Student: This site on a cadherin domain of human Cadherin-23 mixes hydrophobic strand residues with acidic side chains and polar loops. How does an antibody Fv cover the greasy parts without leaving buried polar groups unpaired?

The target: LNPIQTVSVLESAEPGTVIANITAIDHDLNPKLEYHIVGIVAKDDTDRLVPNQEDAFAVNINTGSVMVKSPMNRELVATYEVTLSVIDNASDLPERSVSVPNAKLTVNVLDVNDNTPQF

The starting design: VH: EVQLLESGGGLVQPGGSLRLSCAASGFYFIIFRMSWVRQAPGKGLEWVSSINYDGSSTYYADSVKGRFTISRDNSKNTLYLQMNSLRAEDTAVYYCARFDLYEGEAQNDEDVWGQGTTVTVSS VL: QAVLTQPASLSASPGASASLTCTLRSGINVGGYYPYWYQQKPGSPPQYLLRYLSDSSKQQGSGVPSRFSGSKDASANAGILLISGLQSEDEADYYCMIADVEVFVFGGGTKLTVL

Predicted structure:
């Protein structure tokens, strides 16, 4: 499990670009794990909250691959914090699903004209 | 198959209290922000309160802050609204709503509303 | 001044188009907000129609006809719900909503009459 990750992404990244992979806690337990985004906090370069960034990223529910969903703009959002929940749905009934501890992904958005290495 | 079913409405005197419940089914309740929205007779929609997926953050309209408490029980897939110090202006149909702020996947990627429960505050 | 302003009523003929506006208060820029749109018929709960941030960040509810669409008018500081090919069943109240991290705000609603 990688509960906290930080990545840097160029603002020019196309929608569909995979930027991270979230690994579940235990490969031995349950093939019915699902990955869901439950929160996105976005801030500009002055650390002020930027609303309405719900569509910035998507996650593949089966693999935990996180991808860019909407075009990014470094002048609008400098950093994102994405919170993911992993659901154990062994019963195949949504009402009986359980979650495991959340994972967090910090995304730093890089300016295409000032591509500073930050790995 | 996705359903929100409100209950707990009724007639109550000013200063009284009621607790509304909203039973959720057909979706992963434990990953969604949930909200209460009310509509007074003949009036528009008014957002009342919201709670994040795990209950760690709650938000209230100024008109109800300090009097209403939103909560959830994720083990029972149930949303609650405790309403205290009720006033005549709280008379409304109260809707439970799931606003889909995240996850644009095909399933359950749209907002869902319950049928509403009526609260009447009157002598 | 209300955060969101909608005209109280609008009339249009069958087959025509209706453009429903949701204007944000001066000092709040529509470009940074995600208008949500709901339809409500008498005696029923609201029904989700669509949301629109940009052409690349939008979503339409399942079962909502393609003649419903969203846009923004930056010069008017407004979200727009366009209904083309109006049918009698489109007669309803229409609400817009914006979401912030801590606050949701509805407009006052527009009663659309199809004559």
């Amino acid at each position: 499990l990688n509960p906290i990750q930080t990545v840097s992404v160029l603002e020019s990244a196309e929608p569909g670009t995979v930027i991270a992979n979230i690994t579940a806690i235990d490969h031995d337990l349950n093939p019915k794990l699902e990955y869901h985004i439950v929160g996105i906090v976005a801030k500009d370069d002055t650390d002020r909250l930027v609303p309405n960034q719900e569509d910035a990223f998507a996650v593949n529910i089966n693999t935990g691959s996180v991808m860019v969903k909407s075009p990014m703009n470094r002048e609008l959002v400098a950093t994102y914090e994405v919170t993911l929940s992993v659901i154990d749905n062994a019963s195949d009934l949504p009402e009986r699903s359980v979650s495991v501890p959340n994972a967090k992904l910090t995304v730093n958005v890089l300016d295409v004209n000032d591509n500073t290495p930050q790995f | 198959e996705v359903q929100l079913l409100e209950s707990g409405g009724g007639l109550v005197q000013p200063g009284g209290s009621l607790r509304l419940s909203c039973a959720a089914s057909g979706f992963y309740f434990i990953i969604f922000r949930m909200s209460w929205v009310r509509q007074a007779p003949g009036k528009g929609l008014e957002w009342v309160s919201s709670i994040n997926y795990d209950g760690s953050s709650t938000y209230y309209a100024d008109s109800v802050k300090g009097r209403f408490t939103i909560s959830r029980d994720n083990s029972k897939n149930t949303l609650y609204l405790q309403m205290n110090s009720l006033r005549a202006e709280d008379t409304a149909v109260y809707y439970c709503a799931r606003f889909d702020l995240y996850e644009g996947e095909a399933q359950n990627d749209e907002d869902v509303w319950g049928q509403g429960t009526t609260v009447t505050v009157s002598s | 001044q209300a955060v969101l302003t909608q005209p109280a009523s609008l009339s249009a003929s069958p087959g025509a188009s209706a453009s429903l506006t949701c204007t944000l208060r001066s000092g709040i820029n529509v470009g940074g907000y995600y208008p949500y749109w709901y339809q409500q018929k008498p005696g029923s709960p609201p029904q989700y129609l669509l949301r629109y941030l940009s052409d690349s960040s939008k979503q339409q509810g399942s079962g909502v006809p393609s003649r419903f669409s969203g846009s923004k008018d930056a010069s008017a500081n407004a979200g727009i719900l366009l209904i083309s090919g109006l049918q009698s069943e489109d007669e309803a109240d229409y609400y817009c909503m914006i979401a912030d991290v801590e606050v949701f705000v509805f407009g006052g609603g527009t009663k659309l009459t199809v004559l």

Tutor: We can compare variants, remembering that every structure and change in binding here is a prediction, not a measurement. Numbering is sequential along each chain. Binder residues carry VH or VL, and unlabelled residues are the target's.

Student: What happens with VL Y33→Q, VL R51→H and VL A99→H?

Tutor: The tyrosine rests on P51, the arginine forms a salt bridge with D55, and the alanine's backbone hydrogen-bonds to N52. The predicted effect is negative, so the start remains the current lead. No reliable pose emerges, and no single mutation can be blamed.

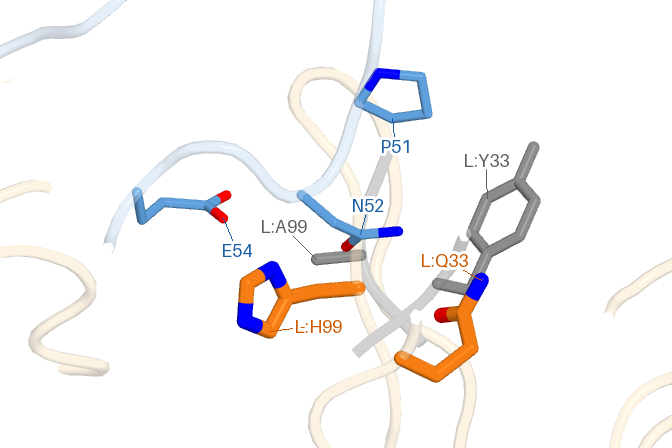
VL A99→H and VL Y33→Q near P51, N52 and E54, with old side chains gray, new ones orange and target residues blue. Each close-up shows one of several predicted models, with close polar atoms joined by dashes; the text follows the consensus of the predictions, so the two can differ.

Student: And VH I30→V, VH I31→Q and VH L101→V?

Tutor: Both isoleucines touch I87, the first also reaching V98 and S99, the second H36 and V38. The leucine meets E54. The predicted effect is strongly negative. There is no trustworthy pose, though reduced hydrophobic cover is a plausible cause.

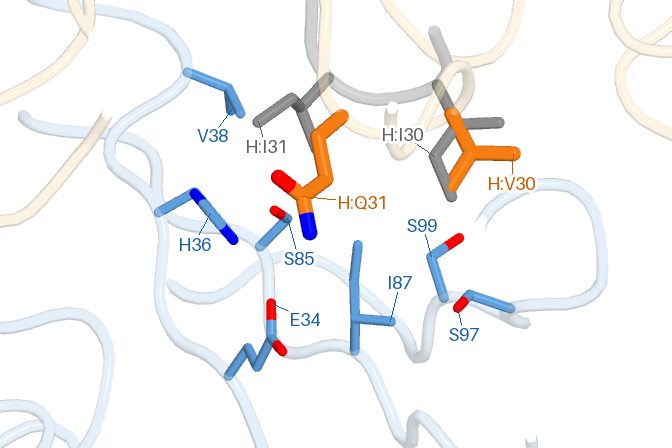
VH I31→Q and VH I30→V beside H36, V38 and I87.

Student: What about VH G104→S with VL S57→V?

Tutor: The glycine has no steady partner, and the serine hydrogen-bonds to S70. A slightly positive predicted effect makes this candidate the current lead. The new serine only grazes H36, and the valine K69, S70 and P71, so the benefit may be indirect, perhaps through a new bond from VL Y36 to E54.

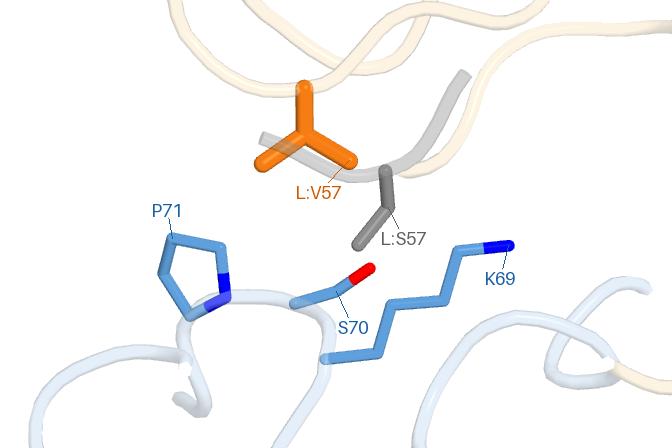
VL S57→V near K69, S70 and P71, with the old binder overlaid on the new pose.

Student: In CDR-L3, how do VL A99→L, VL D100→L and VL E102→S fare?

Tutor: The originals contact the N52 backbone, P51 and L49, respectively. Replacing them has a large negative predicted effect, with no dependable pose to explain it.

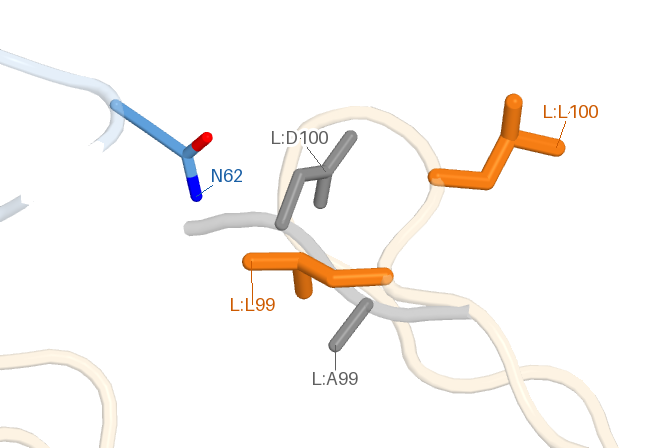
VL A99→L and VL D100→L with N62, the old binder overlaid on the new pose.

Student: And in CDR-H3, VH E103→S with VH E105→S?

Tutor: The first glutamate touches A58 and pairs with K69; the second lies against N60. The predicted effect is probably negative. The serines keep those neighbours and add hydrogen bonds, but the salt bridge goes, as do some VL contacts with P51, N52 and E54, which may matter more.

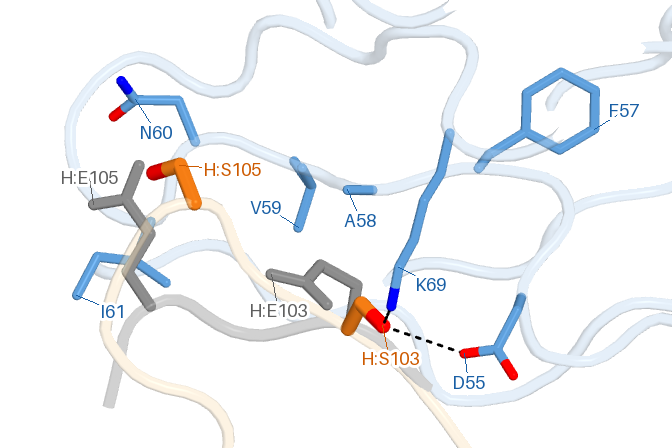
VH E103→S and VH E105→S around D55, N60 and K69.

Student: Suppose VH E105→V comes with VL A99→R?

Tutor: These positions meet N60 and the N52 backbone. The predicted effect is negative. Valine adds contacts with V59 and M67, and the arginine's backbone still bonds to N52, but the pose shifts. VH E103 ends up near D55, where like charges may repel.

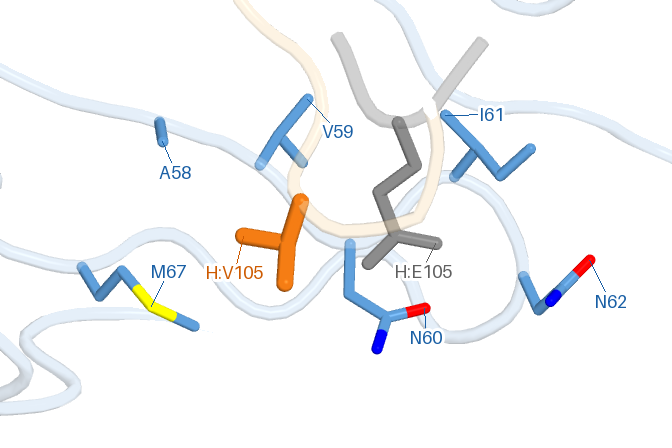
VH E105→V beside V59, N60 and M67.

Student: What do VH L101→I and VH Y102→F do?

Tutor: The leucine touches E54, while the tyrosine covers I37 through I40 and E54. The pair's predicted effect is negative. Both replacements keep those contacts, yet the pose moves and CDR-H1 loses contacts with H36, N89 and E95. Exact shape here may help seat the Fv.

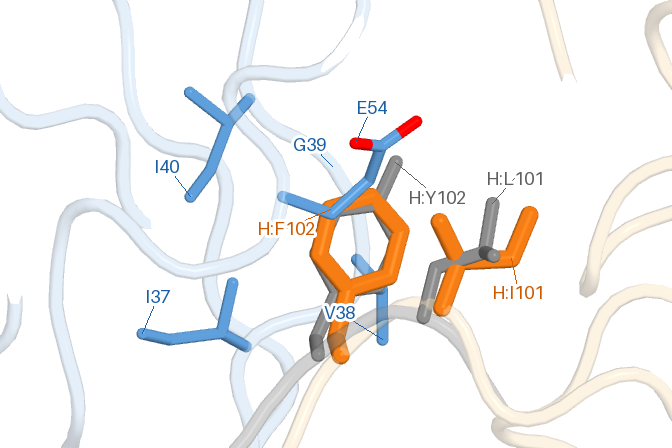
VH Y102→F and VH L101→I against I37 through I40 and E54.

Student: How about VH Y28→S and VL Y34→N?

Tutor: VH Y28 bonds to E34 and N89 and lies against H36, P94 and S97; the VL Y34 backbone bonds to N52. The predicted effect is about neutral, so neither is kept. Serine bonds to S97 and the P94 backbone, and asparagine adds D55, possibly offsetting the lost ring contacts.

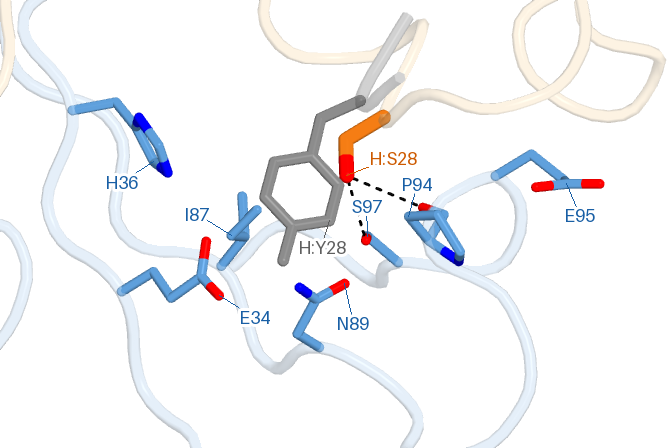
VH Y28→S among E34, N89, P94 and S97.

Student: And VH I30→R alone?

Tutor: The isoleucine sits against I87 and S99. Predicted binding is essentially unchanged, and the current lead stays. Arginine hydrogen-bonds to S97 and S99, apparently an even trade of packing for polar contacts.

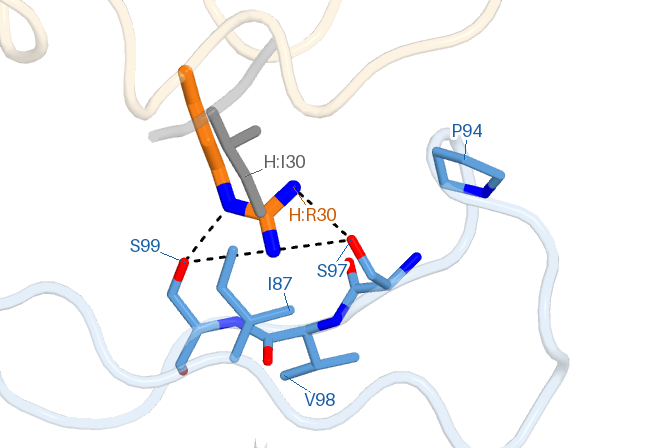
VH I30→R near I87, S97 and S99.

Student: What follows from VL G31→I with VL R51→T?

Tutor: The glycine only skims the target, whereas the arginine bonds to N52 and pairs with D55. Here the predicted effect is negative. Neither replacement finds a steady partner. Losing the positive charge beside D55 is a likely cause, though it is not isolated.

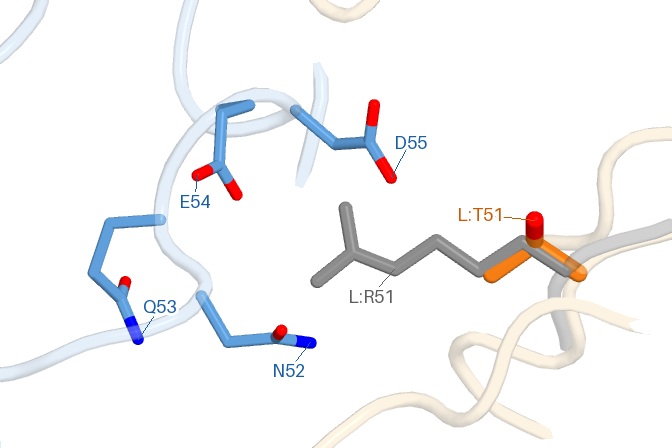
VL R51→T near N52 and D55.

Student: What of VH E103→Y and VH E105→Q?

Tutor: The glutamates contact A58, K69 and N60, and the predicted effect of replacing them is negative. Tyrosine leans on D55 and K69 without a salt bridge, and glutamine meets M67. The pose shifts, perhaps to fit the ring, and VH Y28 loses H36 and N89.

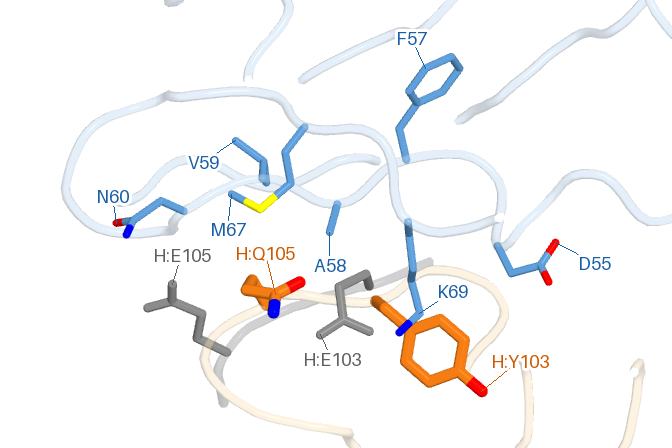
VH E103→Y and VH E105→Q around D55, M67 and K69.

Student: And VH E103→S by itself?

Tutor: It gives up the K69 salt bridge, with a roughly neutral predicted effect, and is not kept. Serine bonds to D55, K69 and the V59 backbone, which seems to compensate. That tentatively implicates VH E105→S in the earlier double-serine candidate.

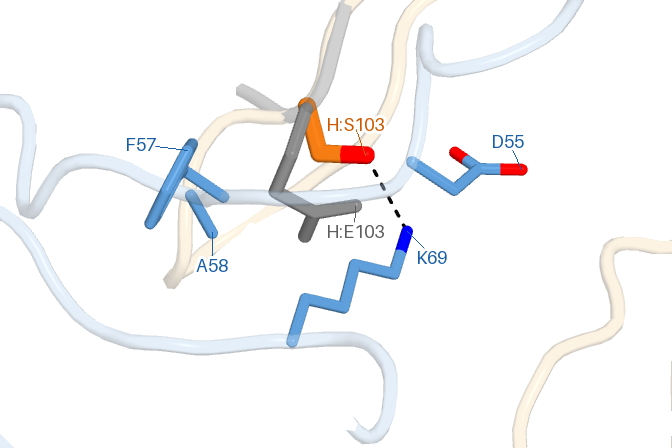
VH E103→S beside D55, A58 and K69.

Student: How do VH I30→R, VH A106→N and VL Y34→S do together?

Tutor: The isoleucine touches I87 and S99, the alanine has no stable contact, and the tyrosine's backbone bonds to N52. The predicted effect is positive, and this becomes the current lead. Arginine bonds to S97 and S99, asparagine to the I61 backbone, and serine to D55. Since the arginine alone is neutral, the other two mutations or the combination probably account for the gain.

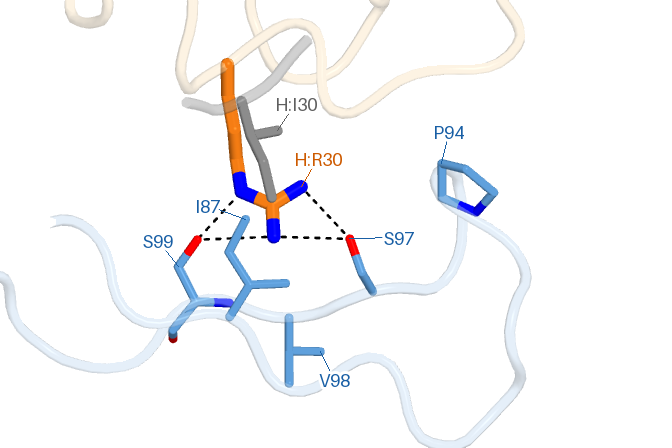
VH I30→R alongside S97, V98 and S99.

Student: What about VL A99→L alone?

Tutor: The alanine now only brushes N52. The mutation has a positive predicted effect and joins the current lead. Leucine settles against E54, plausibly filling space along that side chain's carbons, while VH N106 gains contacts with N60 and N62. Its earlier appearance in a strongly negative trio shows how little a group reveals about one member.

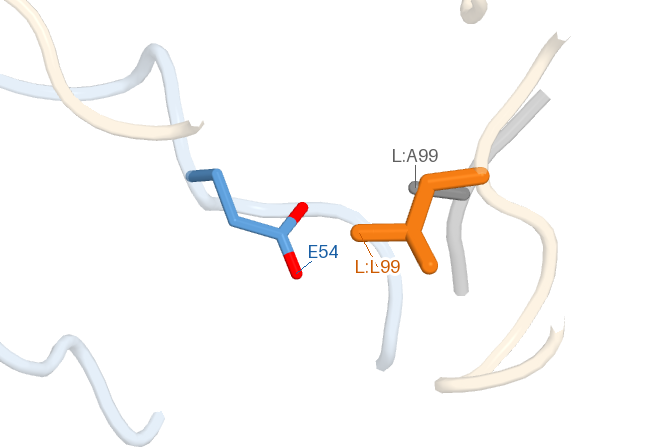
VL A99→L next to E54.

Student: And VH E105→S with VH N106→V?

Tutor: The glutamate touches N60 and M67 and bonds backbone to backbone with V59. The asparagine bonds to N60, N62 and the I61 backbone. The predicted effect comes out negative. Serine keeps only the backbone bond, and valine simply rests on I61, suggesting that this loop prefers a hydrogen-bonding partner.

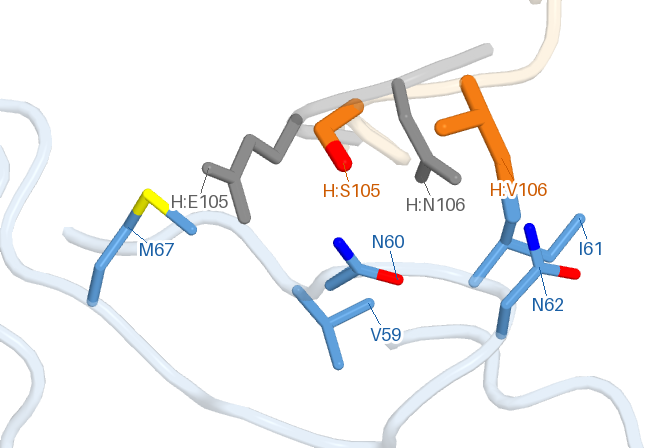
VH E105→S and VH N106→V along V59 through N62.

Student: What happens with VH Y28→K, VH E103→S and VH N106→S?

Tutor: The tyrosine spans the patch around E34 and N89, the glutamate meets A58 and V59, and the asparagine holds N60 through N62. Together the mutations have a negative predicted effect. Lysine only pairs with E34, and VH S106 hardly reaches I61. Those thinner contacts are the likelier causes, as VH S103 again bonds to D55 and K69 and is neutral alone in an earlier lead.

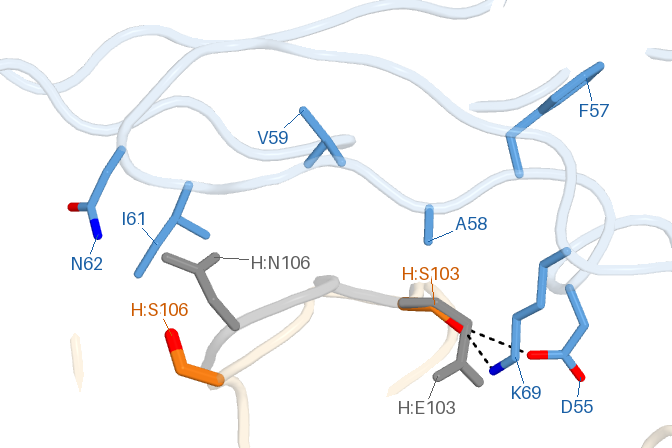
VH E103→S and VH N106→S near D55, I61 and K69.

Student: Does VH Q107→S matter?

Tutor: The glutamine lies against I61. The predicted effect is close to neutral, leaving the current lead in place. Serine scarcely touches I61 and VH N106 loses contacts, perhaps balanced by salt bridges from VH E103 to K69 and VL R51 to D55.

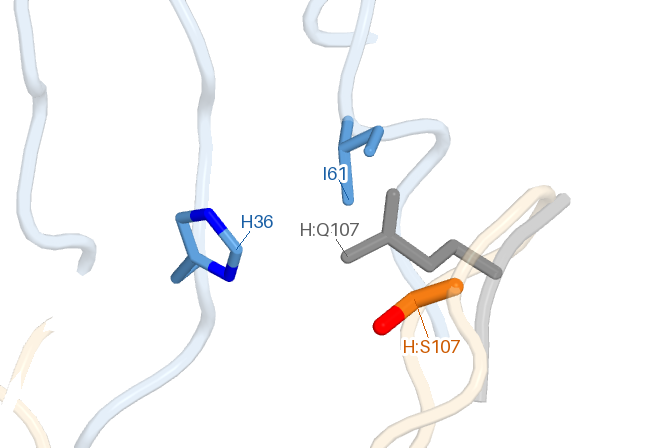
VH Q107→S near H36 and I61.

Student: And VH N106→S, VH Q107→S and VL V101→Y?

Tutor: The two amides cover N60 through N62, while the valine touches P51 and bonds to N52 through its backbone. This candidate's predicted effect is negative. The serines make only glancing contact, and tyrosine keeps P51 without the N52 bond. With VH Q107→S neutral alone, suspicion falls on the other two.

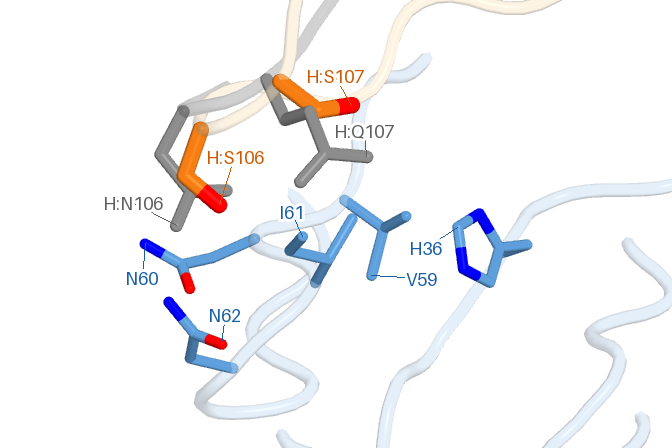
VH N106→S and VH Q107→S beside N60, I61 and N62.

Student: What about VH Y53→F, VH E103→L and VH E105→V?

Tutor: The tyrosine touches V38 and bonds to N102, and both glutamates bond to the V59 backbone. The predicted effect is negative. Phenylalanine keeps V38 but loses N102, while leucine and valine keep the backbone bonds and add packing. The missing hydroxyl, or greasy groups beside D55 and K69, may outweigh that packing.

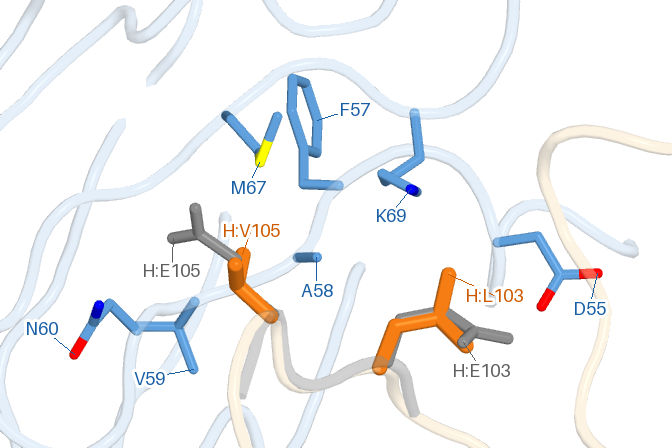
VH E103→L and VH E105→V among D55, V59, M67 and K69.

Student: Which candidate ranks highest overall?

Tutor: The one carrying VH I30→R, VH G104→S, VH A106→N, VL Y34→S, VL S57→V and VL A99→L. Against the start, the predicted effect is strongly positive, with moderate confidence in the modelled interface.

Its sequence: VH: EVQLLESGGGLVQPGGSLRLSCAASGFYFRIFRMSWVRQAPGKGLEWVSSINYDGSSTYYADSVKGRFTISRDNSKNTLYLQMNSLRAEDTAVYYCARFDLYESENQNDEDVWGQGTTVTVSS VL: QAVLTQPASLSASPGASASLTCTLRSGINVGGYSPYWYQQKPGSPPQYLLRYLSDSVKQQGSGVPSRFSGSKDASANAGILLISGLQSEDEADYYCMILDVEVFVFGGGTKLTVL

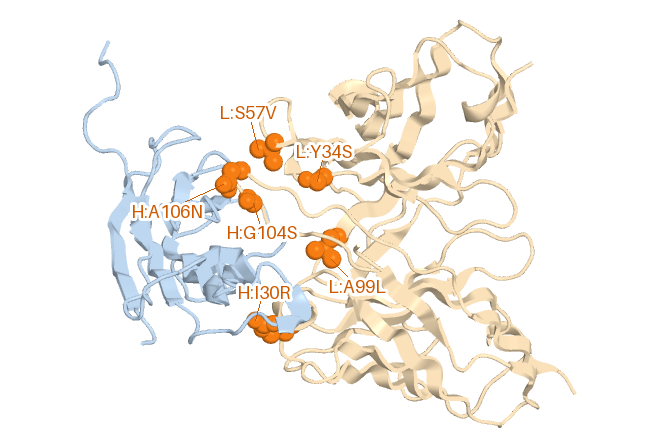
The whole complex, with the target pale blue, the binder pale orange and side chains that differ from the start as orange spheres.

Student: So what does this target want from a binder?

Tutor: The predictions favor hydrophobic and aromatic cover over the strands around V38 and I87, supplied by VH I31, VH Y53 and VH Y102. Nearby, VH 30 accepts isoleucine or arginine, and VH Y28 makes broad contact, although serine is tolerated in one pairing.

Along V59 through N62, they favor backbone pairing from VH 103 and VH 105, with glutamate or serine at the first and glutamate at the second, plus a hydrogen-bonding asparagine at VH 106. Around E54 and D55, they favor leucine at VL 99, the only gain isolated to one mutation, and probably arginine at VL 51 and a small polar residue at VL 34.

They disfavor bulky or greasy replacements for those two glutamates, serine or valine at VH 106, and removing the hydroxyls of VH Y53 and VH Y102. Those cautions all come from combined mutations, so each is less certain individually.